Target, ribonuclease III from Methanomicrobium (possibly a single domain): MDRIELESIDNRSLEYFQKKIGYNFSDESLLLRALIRHAYGKENNLPKEDYMDAYATLGDAVIDVVVIMHIMQRGEHEKGIISIKKSDLVNMTRLRNLAELLGLQNYVFWGKGEKQQHIWTSGRVLAECIEAVSGAIFLDGGISAVEEFLTYVGFFCKKNL

Starting design, a 72-residue minibinder: PSPRERRISAAADRLVGRAEELKKAPPSEETGRRLQALQADILEVAKVLDDEDMNRLFRADQIAYRLLRAMQ

Structure prediction before any mutation:
């Protein structure tokens, strides 16, 4: 009962967020997990399998794959230049900026201390959250789903992030 | 529609209006802060709207997204 009520309360937020990112999950529980901070999960006695942490690690790797493929598809084949272009597109600042543009901080389940401190205003926190969302998209729809997401939100438009 | 439903729909209309006014505002840190506040307020109203009103509110959110992006 409490789990059903909790999912019902958050259902409209997840639905609205999917519109903002241009991707509809087949399994919305993947998206929900991507939004659960470690601290929130511990405070609510959730198992490790319900926190974003592993999804953020996965998303970090998947974003690199998608971006490198994008660079190669545009004709770049020199290793050093690929590395430079990838670093220009995939870094903490750009991932953080994307998360801020989406208002991702409004969807994340923060721990009590994190919320009081507005932890999302500094550091790598929002970058990790967008990585977790990307990891969830990959688990739901593979590499092509992540490419579709990053294209939709304009991630490849260097000037605007 | 109930009186509560009318209030919520009116709140959505005001958020759409805020987005349109902010389109006319000059780029600034204050405009950026107001756009971010608008995004947060849109989400809170979107939680209780029907699908048609949600789509109108999403258009306002898209305006905010594009304006914030242009300021980066």
């Amino acid at each position: 009962m409490d789990r059903i009520e909790l999912e019902s309360i958050d259902n409209r937020s997840l639905e609205y967020f999917q519109k903002k990112i241009g991707y509809n999950f087949s399994d919305e529980s993947l998206l929900l997990r991507a939004l659960i901070r470690h601290a929130y999960g511990k405070e609510n006695n959730l198992p490790k399998e319900d926190y974003m942490d592993a999804y953020a690690t996965l998303g970090d790797a998947v974003i690199d794959v998608v971006v490198i493929m994008h660079i190669m598809q545009r004709g770049e084949h020199e290793k050093g230049i690929i590395s430079i272009k990838k670093s220009d597109l995939v870094n903490m600042t750009r991932l953080r900026n994307l998360a801020e543009l989406l208002g991702l901080q409004n969807y994340v389940f923060w721990g009590k201390g994190e919320k009081q401190q507005h932890i999302w205003t500094s550091g790598r926190v929002l970058a990790e959250c967008i990585e977790a969302v990307s990891g969830a998209i990959f688990l739901d729809g593979g590499i092509s789903a992540v490419e579709e997401f990053l294209t939709y939100v304009g991630f490849f438009c260097k000037k605007n992030l | 529609p109930s009186p509560r439903e009318r209030r919520i729909s009116a709140a959505a209309d005001r958020l759409v209006g805020r987005a349109e006014e902010l389109k006319k505002a000059p780029p600034s840190e204050e405009t950026g802060r107001r756009l971010q506040a608008l995004q947060a307020d849109i989400l809170e109203v979107a939680k209780v709207l029907d699908d048609e009103d949600m789509n109108r509110l999403f258009r306002a959110d898209q305006i905010a997204y594009r304006l914030l992006r242009a300021m980066q």

The site on the target is mostly helical. One part comprises Arg12, Ser13, Tyr16, Lys19 and Lys20; the other includes Leu101, Leu102, Asn106, Tyr107 and the C-terminal stretch from Tyr152 onward. The binder meets this surface mainly with helices 2 and 3 and the loop between them. All complexes described here are computational models, and every binding outcome is a prediction drawn from them rather than a measurement.

Each round makes substitutions in the best binder so far, called the reference, and compares the variant with it. The starting design is the first reference.

## Round 1: Ala40Ser/Asp50Tyr

Binder Ala40, in helix 2, grazes target Asn106, and the loop residue Asp50 grazes target Arg12. With Ala40Ser/Asp50Tyr, the binder is expected to bind far less tightly, and neither substitution is kept. The variant cannot be placed reliably on the target. Serine may weaken the helix, or tyrosine may remove a useful negative charge near Arg12, but the two effects are not separated.

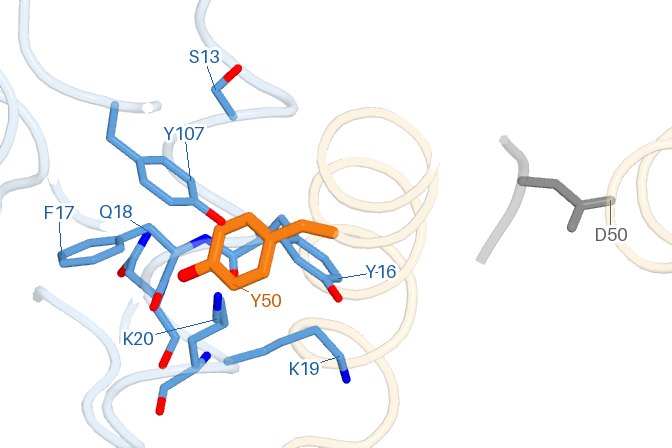
Asp50Tyr overlaid on the reference pose, with the old side chain in gray, the new one in orange, and target residues including Ser13, Tyr16 and Lys19 in blue. Throughout, dashed lines are the polar contacts of just the one model drawn; some don't hold up in repeat predictions, and the text doesn't count them.

## Round 2: Ala46Trp/Asn55Tyr

Binder Ala46, in helix 2, rests against target Tyr16, while Asn55, in helix 3, hydrogen-bonds to target Lys19. The Ala46Trp/Asn55Tyr variant is predicted to bind less tightly than the reference and is set aside. Its bound arrangement is uncertain. Crowding of Tyr16 by the large indole and loss of the bond to Lys19 are both plausible causes.

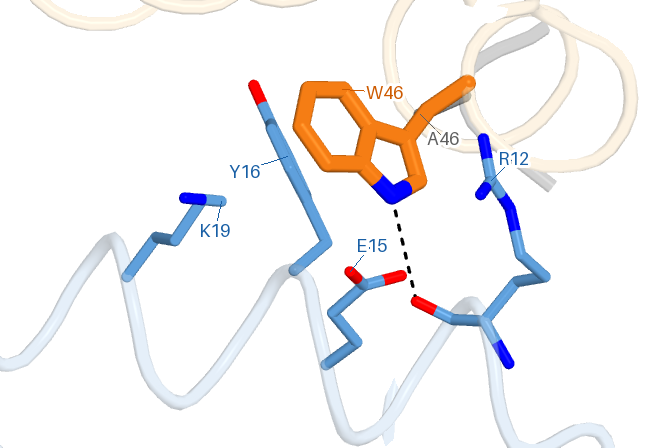
Ala46Trp with target Arg12, Glu15, Tyr16 and Lys19.

## Round 3: Asp61Pro

Binder Asp61, in helix 3, lies against target Tyr16 and Lys20, forming a hydrogen bond with the first and a salt bridge with the second. If the binder undergoes Asp61Pro, the complex is predicted to form less readily, so aspartate stays. No dependable model of the complex emerges. Proline can supply neither polar interaction and probably also distorts the helix.

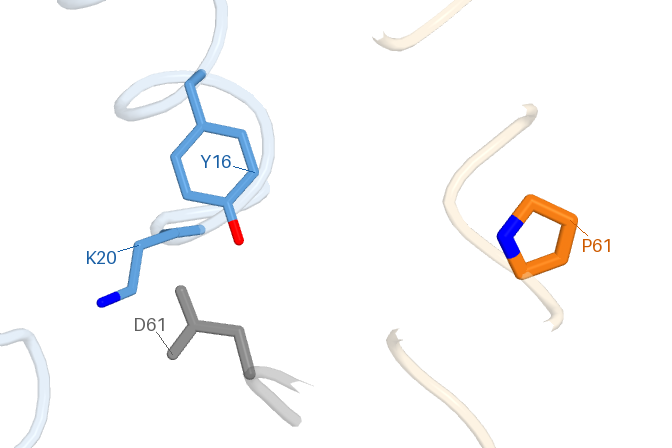
Asp61Pro overlaid on the reference pose, with target Tyr16 and Lys20.

## Round 4: Gln62Ile

Binder Gln62, in helix 3, makes only marginal contact with target Tyr152. As long as Gln62Ile is included, the binder is expected to underperform the reference, and the substitution is dropped. The variant's position on the target is unresolved, and so faint an original contact does not explain the loss.

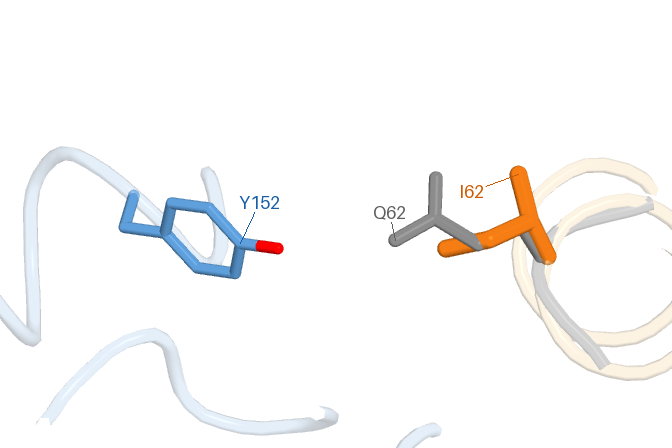
Gln62Ile with target Tyr152.

## Round 5: Ile42Leu

Binder Ile42, in helix 2, sits against target Tyr16. Ile42Leu is expected to leave affinity about the same, and the reference is unchanged. Leucine makes no consistent target contact, and the binder shifts: its Phe58 leaves target Tyr16 and Lys20, and its Asp61 loses the hydrogen bond to Tyr16. The contacts do not show why these losses cost so little.

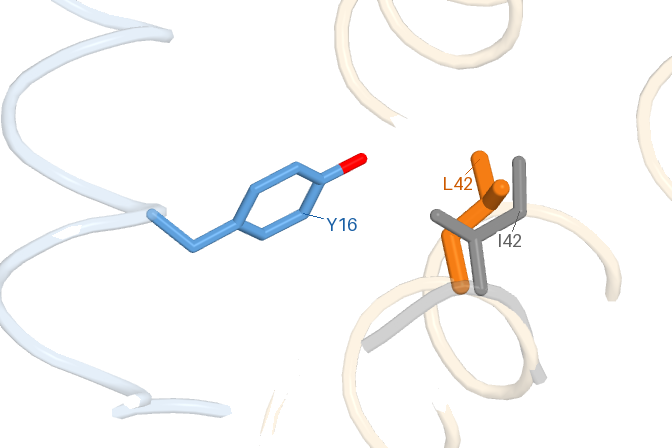
Ile42Leu with target Tyr16.

## Round 6: Gly32Lys

Binder Gly32, in helix 2, has no persistent contact with the target. Once Gly32Lys is introduced, the design is predicted to become a tighter binder, and it is now the reference. The lysine lightly contacts target Glu100, and binder Gln72 gains a hydrogen bond to the backbone of target Asn97. A positive charge near the glutamate may help, as may replacing a flexible glycine within a helix.

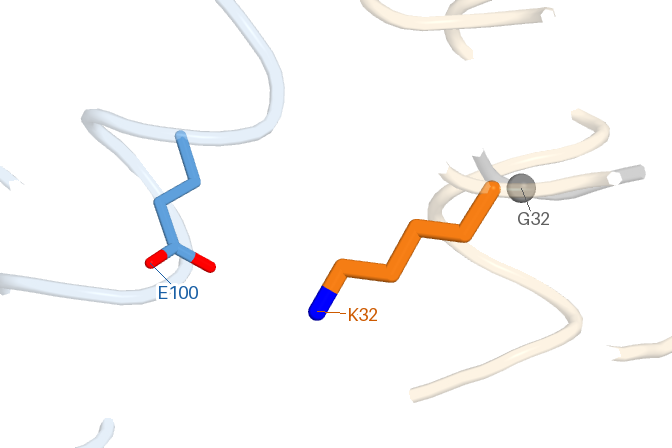
Gly32Lys with target Glu100.

## Round 7: Leu43Asn

Binder Leu43, in helix 2, nestles against target Ser13, Asn106 and Tyr107. With Leu43Asn, the binder is expected to bind less tightly, and the reference stands. Asparagine still contacts Asn106 and Tyr107 and adds hydrogen bonds to Ser13 and the Asn106 backbone, while binder Gln72 loses its bond to target Asn97. The new bonds may not repay the cost of stripping water from an amide.

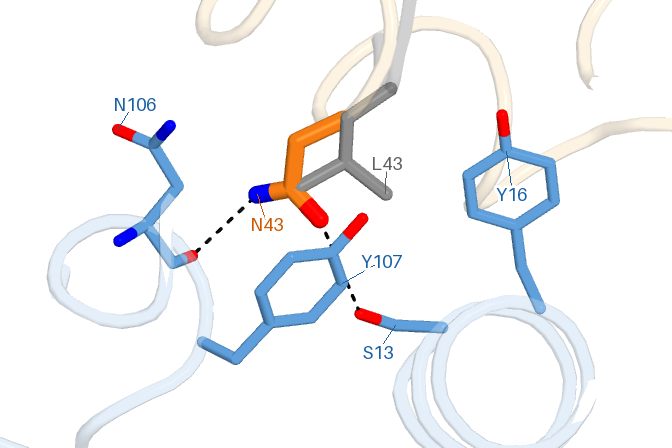
Leu43Asn with target Ser13, Tyr16, Asn106 and Tyr107.

## Round 8: Asn55Tyr/Ala70Leu

In binder helix 3, Asn55 hydrogen-bonds to target Lys19, and the backbone of Ala70 to target Asn160. The Asn55Tyr/Ala70Leu variant is predicted to bind less tightly than the reference and is not retained. Tyrosine finds no lasting partner and leucine only brushes Asn160, although the backbone of binder Leu57 gains a bond to target Tyr16. Either lost hydrogen bond could be responsible. Asn55Tyr also features in round 2, but is isolated in neither case.

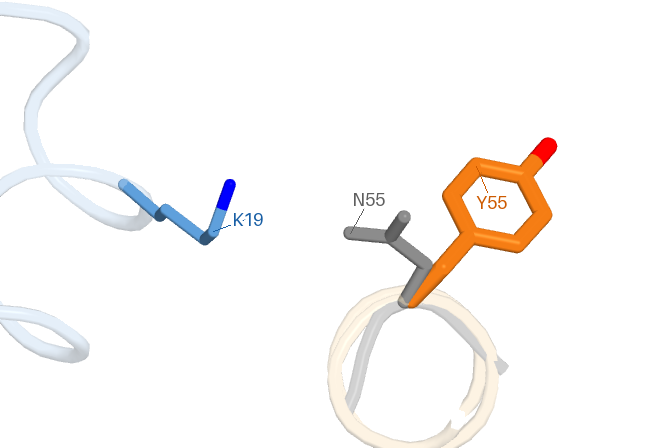
Asn55Tyr with target Lys19.

## Round 9: Ala46Ser

Binder Ala46 offers a small nonpolar surface to target Tyr16. If the binder undergoes Ala46Ser, the complex is predicted to form less readily, so alanine stays. Serine preserves the Tyr16 contact, but a distant hydrogen bond from the backbone of binder Arg69 to target Asn160 disappears. A hydroxyl probably suits the aromatic ring less well than a plain methyl, and serine is also a poorer helix former.

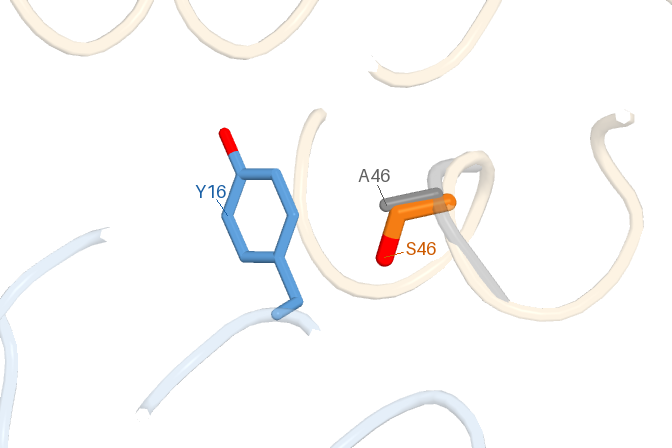
Ala46Ser with target Tyr16.

## Round 10: Leu43Ile

Binder Leu43, in contact with target Ser13, Asn106 and Tyr107, is exchanged for its isomer. As long as it carries Leu43Ile, the binder is expected to fall short of the reference, which is kept. Isoleucine retains Tyr107 but trades Ser13 and Asn106 for target Tyr16, and binder Arg69 again loses its backbone bond to target Asn160. Since size and hydrophobicity hardly change, the likely problem is shape, with branching close to the backbone fitting poorly here.

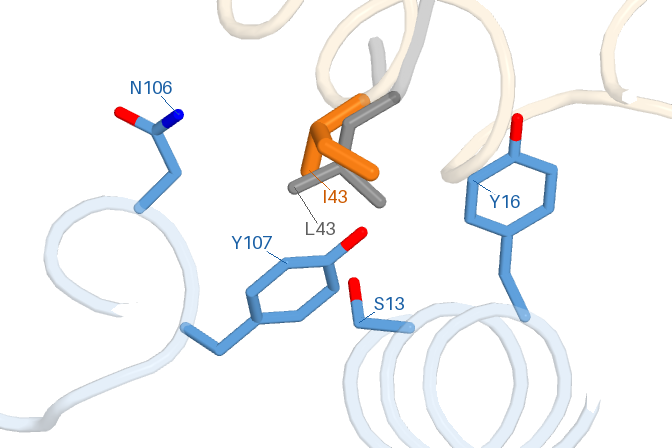
Leu43Ile with target Ser13, Tyr16, Asn106 and Tyr107.

## Round 11: Tyr65Ile

Binder Tyr65, in helix 3, lies against target Leu101 and Leu102 and hydrogen-bonds to the backbone of target Val153. Tyr65Ile is expected to raise affinity, and it joins Gly32Lys in the reference. Isoleucine keeps only the Leu101 contact, and binder Arg69 no longer rests on target Gly154. The contacts alone do not explain the gain. One possibility is that a compact aliphatic group fits beside Leu101 with less strain than a phenol ring.

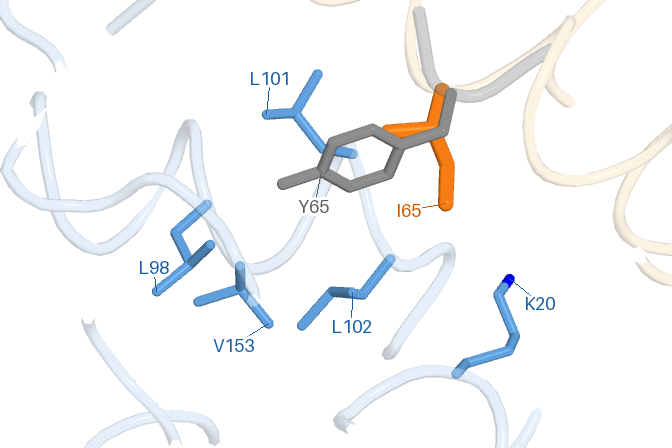
Tyr65Ile with target Lys20, Leu98, Leu101, Leu102 and Val153.

## Round 12: Leu49Phe/Leu68Glu

The binder's loop residue Leu49 hydrogen-bonds through its backbone to target Arg12, and Leu68, in helix 3, skims target Glu100 and Leu101. Once Leu49Phe/Leu68Glu is introduced, the design is predicted to become a far weaker binder, and the pair is discarded. No reliable binding mode is obtained. Glutamate may be repelled by Glu100, or phenylalanine may disturb the loop beside Arg12.

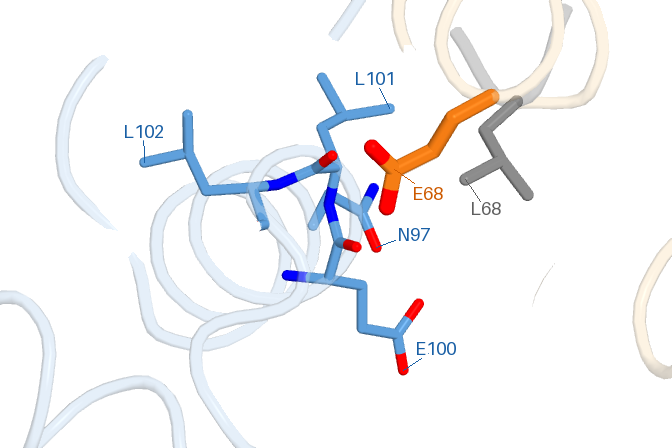
Leu68Glu overlaid on the reference pose, with target Asn97, Glu100, Leu101 and Leu102.

## Round 13: Ala46Tyr

Binder Ala46, next to target Tyr16, is replaced by an aromatic residue. With Ala46Tyr, the binder is expected to bind less tightly, and alanine is retained. The tyrosine contacts target Arg12 and Tyr16 and bonds to Arg12 through its backbone, while binder Leu43 also reaches Tyr16. Binder Asp51 moves away from the like charge of target Glu15, but binder Met54 and Asn55 lose their contacts with target Tyr16 and Lys19, respectively. The ring probably gains its contacts by displacing helix 3. Together with rounds 2 and 9, this suggests a position suited to a small nonpolar residue.

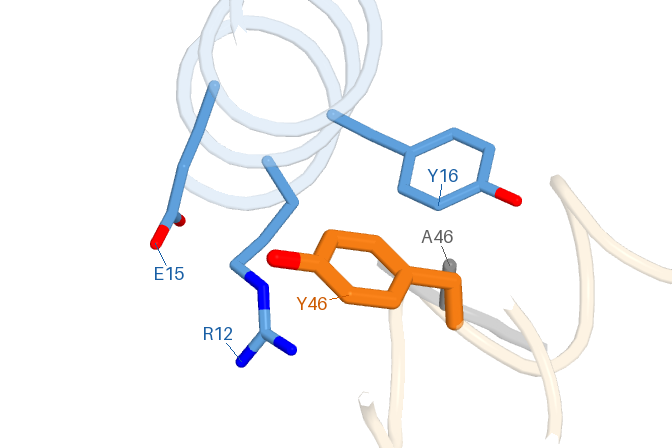
Ala46Tyr with target Arg12, Glu15 and Tyr16.

## Round 14: Leu43Ala/Leu49Ala

Binder Leu43 contacts target Ser13, Asn106 and Tyr107, and the backbone of Leu49 bonds to target Arg12. The Leu43Ala/Leu49Ala variant is predicted to bind far more tightly than the reference and replaces it.

In the binder, Ala43 keeps only the Tyr107 contact, and Ala49 preserves the backbone bond. Binder Lys47 now meets target Asn11 and forms a backbone-to-backbone hydrogen bond with Arg12, which binder Met54 also reaches. Binder Lys32 loses a salt bridge to target Glu100, and binder Phe58 and Gln72 leave target Lys20 and Leu101, respectively. Reduced bulk may let the end of helix 2 settle closer to Asn11 and Arg12, though neither alanine can be credited alone.

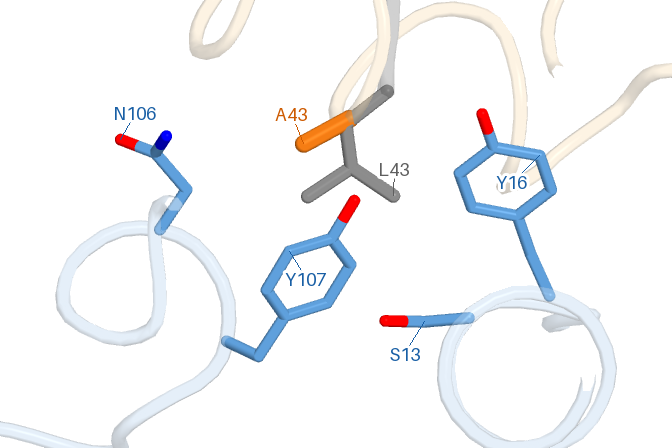
Leu43Ala with target Ser13, Tyr16, Asn106 and Tyr107.

## Round 15: Ala43Gly/Phe58Trp

Binder Ala43 touches target Tyr107, while Phe58, in helix 3, lies along target Lys19 and bonds through its backbone to target Tyr16. If the binder undergoes Ala43Gly/Phe58Trp, the complex is predicted to form less readily, and the reference stands. Glycine scarcely reaches Tyr107, whereas tryptophan stays against Lys19 and hydrogen-bonds to its backbone. Removing the methyl may cost both packing and helix stability, but a penalty from the larger ring cannot be excluded.

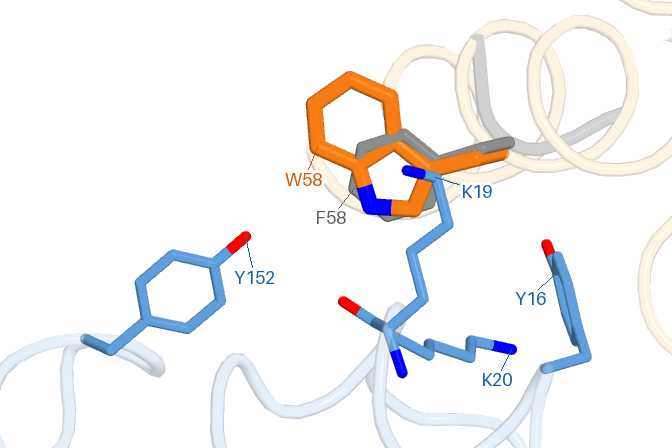
Phe58Trp with target Tyr16, Lys19, Lys20 and Tyr152.

## Round 16: Lys47Met/Leu68Ile

Binder Lys47 contacts target Asn11 and shares a backbone hydrogen bond with target Arg12, while Leu68 just reaches target Leu101. Lys47Met/Leu68Ile is expected to lower affinity and is not carried forward. Methionine contacts target Ser13 instead, isoleucine sits more fully against Leu101, and binder Phe58 regains target Lys20. The added packing may not offset the loss at Asn11 and Arg12, although either substitution could be responsible.

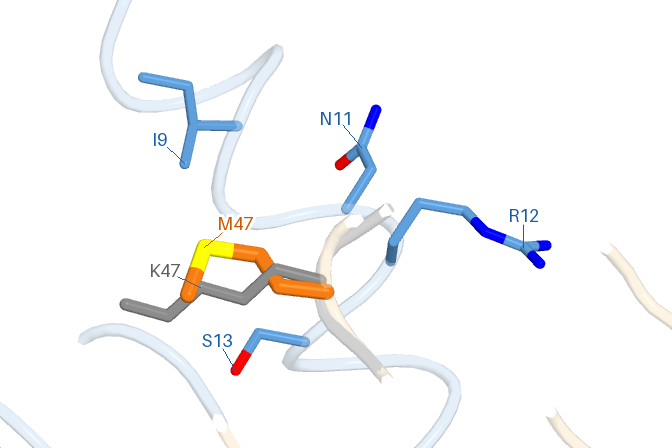
Lys47Met with target Ile9, Asn11, Arg12 and Ser13.

## Round 17: Asp61Leu

Binder Asp61 still forms its hydrogen bond to target Tyr16 and its salt bridge to target Lys20. As long as Asp61Leu is included, the binder is expected to underperform the reference by a wide margin, so aspartate stays. The variant has no well-defined placement. Leucine is roughly similar in shape and favors helices, so this result and round 3 point to the missing carboxylate as the likely cause.

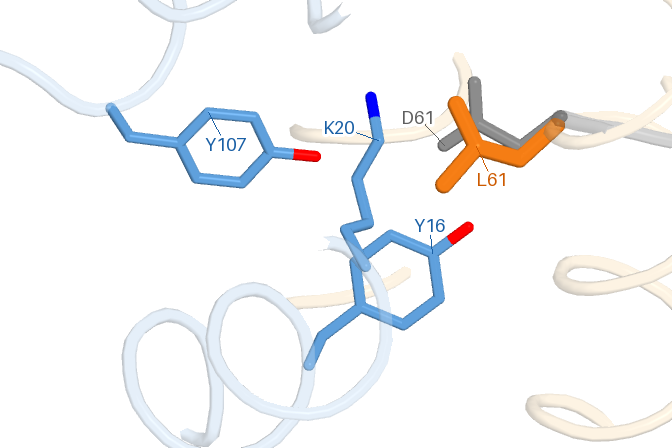
Asp61Leu overlaid on the reference pose, with target Tyr16, Lys20 and Tyr107.

## Round 18: Asp61Trp/Arg69Asn

Binder Asp61 engages target Tyr16 and Lys20, and Arg69, two turns along helix 3, leans on target Leu101. Once Asp61Trp/Arg69Asn is introduced, the design is predicted to become a much weaker binder, and the reference is unchanged. The modeled complex is too uncertain to assign contacts. Loss of the carboxylate would fit the other results at position 61, but the shorter side chain at 69 may contribute.

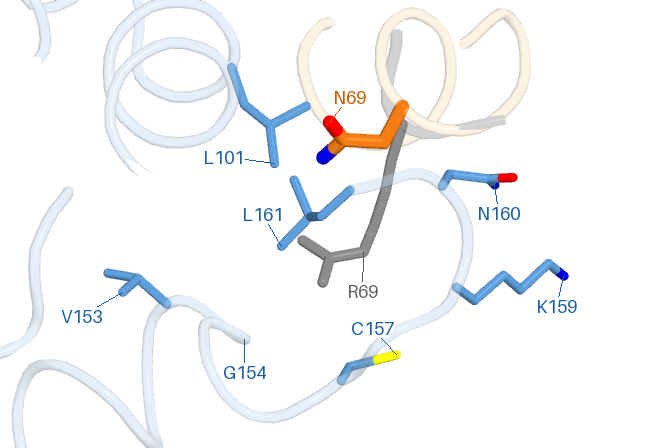
Arg69Asn overlaid on the reference pose, with target residues including Leu101, Val153, Gly154 and Asn160.

## Round 19: Leu57Val

Binder Leu57, in helix 3, touches target Tyr16 and hydrogen-bonds to it through the backbone. With Leu57Val, the binder is expected to bind about as tightly, and the reference keeps leucine. Valine maintains the packing without the hydrogen bond. Binder Asn55 loses its bond to target Lys19, and binder Asp61 its packing against target Lys20. Survival of the Asp61 hydrogen bond and salt bridge may explain the tolerance.

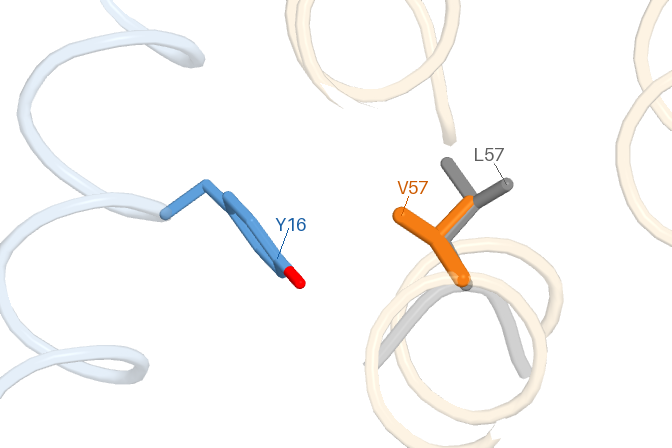
Leu57Val with target Tyr16.

## Final design and target preferences

The best design in the series is the round 14 variant, which carries Gly32Lys/Leu43Ala/Leu49Ala/Tyr65Ile. It is predicted to bind far more tightly than the starting design, and its interface is modeled with confidence.

Final sequence: PSPRERRISAAADRLVGRAEELKKAPPSEETKRRLQALQADIAEVAKVADDEDMNRLFRADQIAIRLLRAMQ

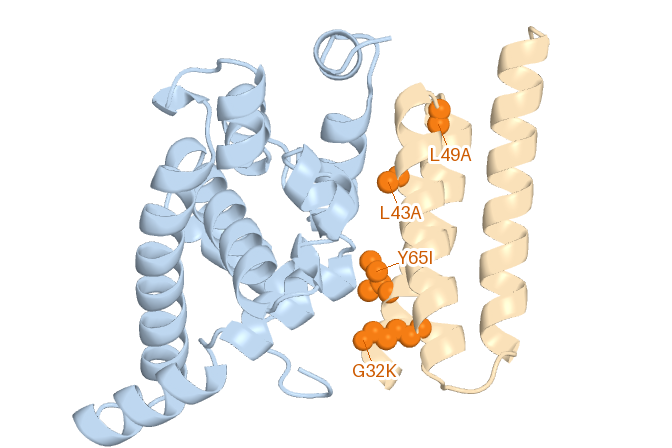
The final complex, with the target in pale blue, the binder in pale orange and the side chains that differ from the start as orange spheres.

The predictions favor a binder organized around target Tyr16. Nonpolar binder residues Ile42, Ala46, Met54 and Leu57 surround it, and Asp61 links it to target Lys20. The clearest preferences are a carboxylate at binder position 61 and a small nonpolar side chain at 46, whereas 42 and 57 each tolerate a conservative aliphatic exchange. Nearby, binder Asn55 and Phe58 give target Lys19 a hydrogen-bond partner and an aromatic surface.

Alanines at binder positions 43 and 49 are favored as a pair. In that arrangement, target Arg12 is held by the backbones of binder Lys47 and Ala49 and by a salt bridge from Asp51. Across the site, the models favor an aliphatic residue at binder position 65 against target Leu101, which binder Gln39 and Arg69 also engage, and lysine over glycine at 32.

The predictions disfavor proline or hydrophobic residues at binder position 61, serine or aromatic residues at 46, asparagine or isoleucine at 43, and isoleucine at 62. Substitutions seen only in unfavorable pairs, such as Asn55Tyr, Leu68Glu and Ala43Gly, warrant caution on weaker evidence. Overall, the models favor compact side chains and preserved polar anchors over added bulk or extra contacts.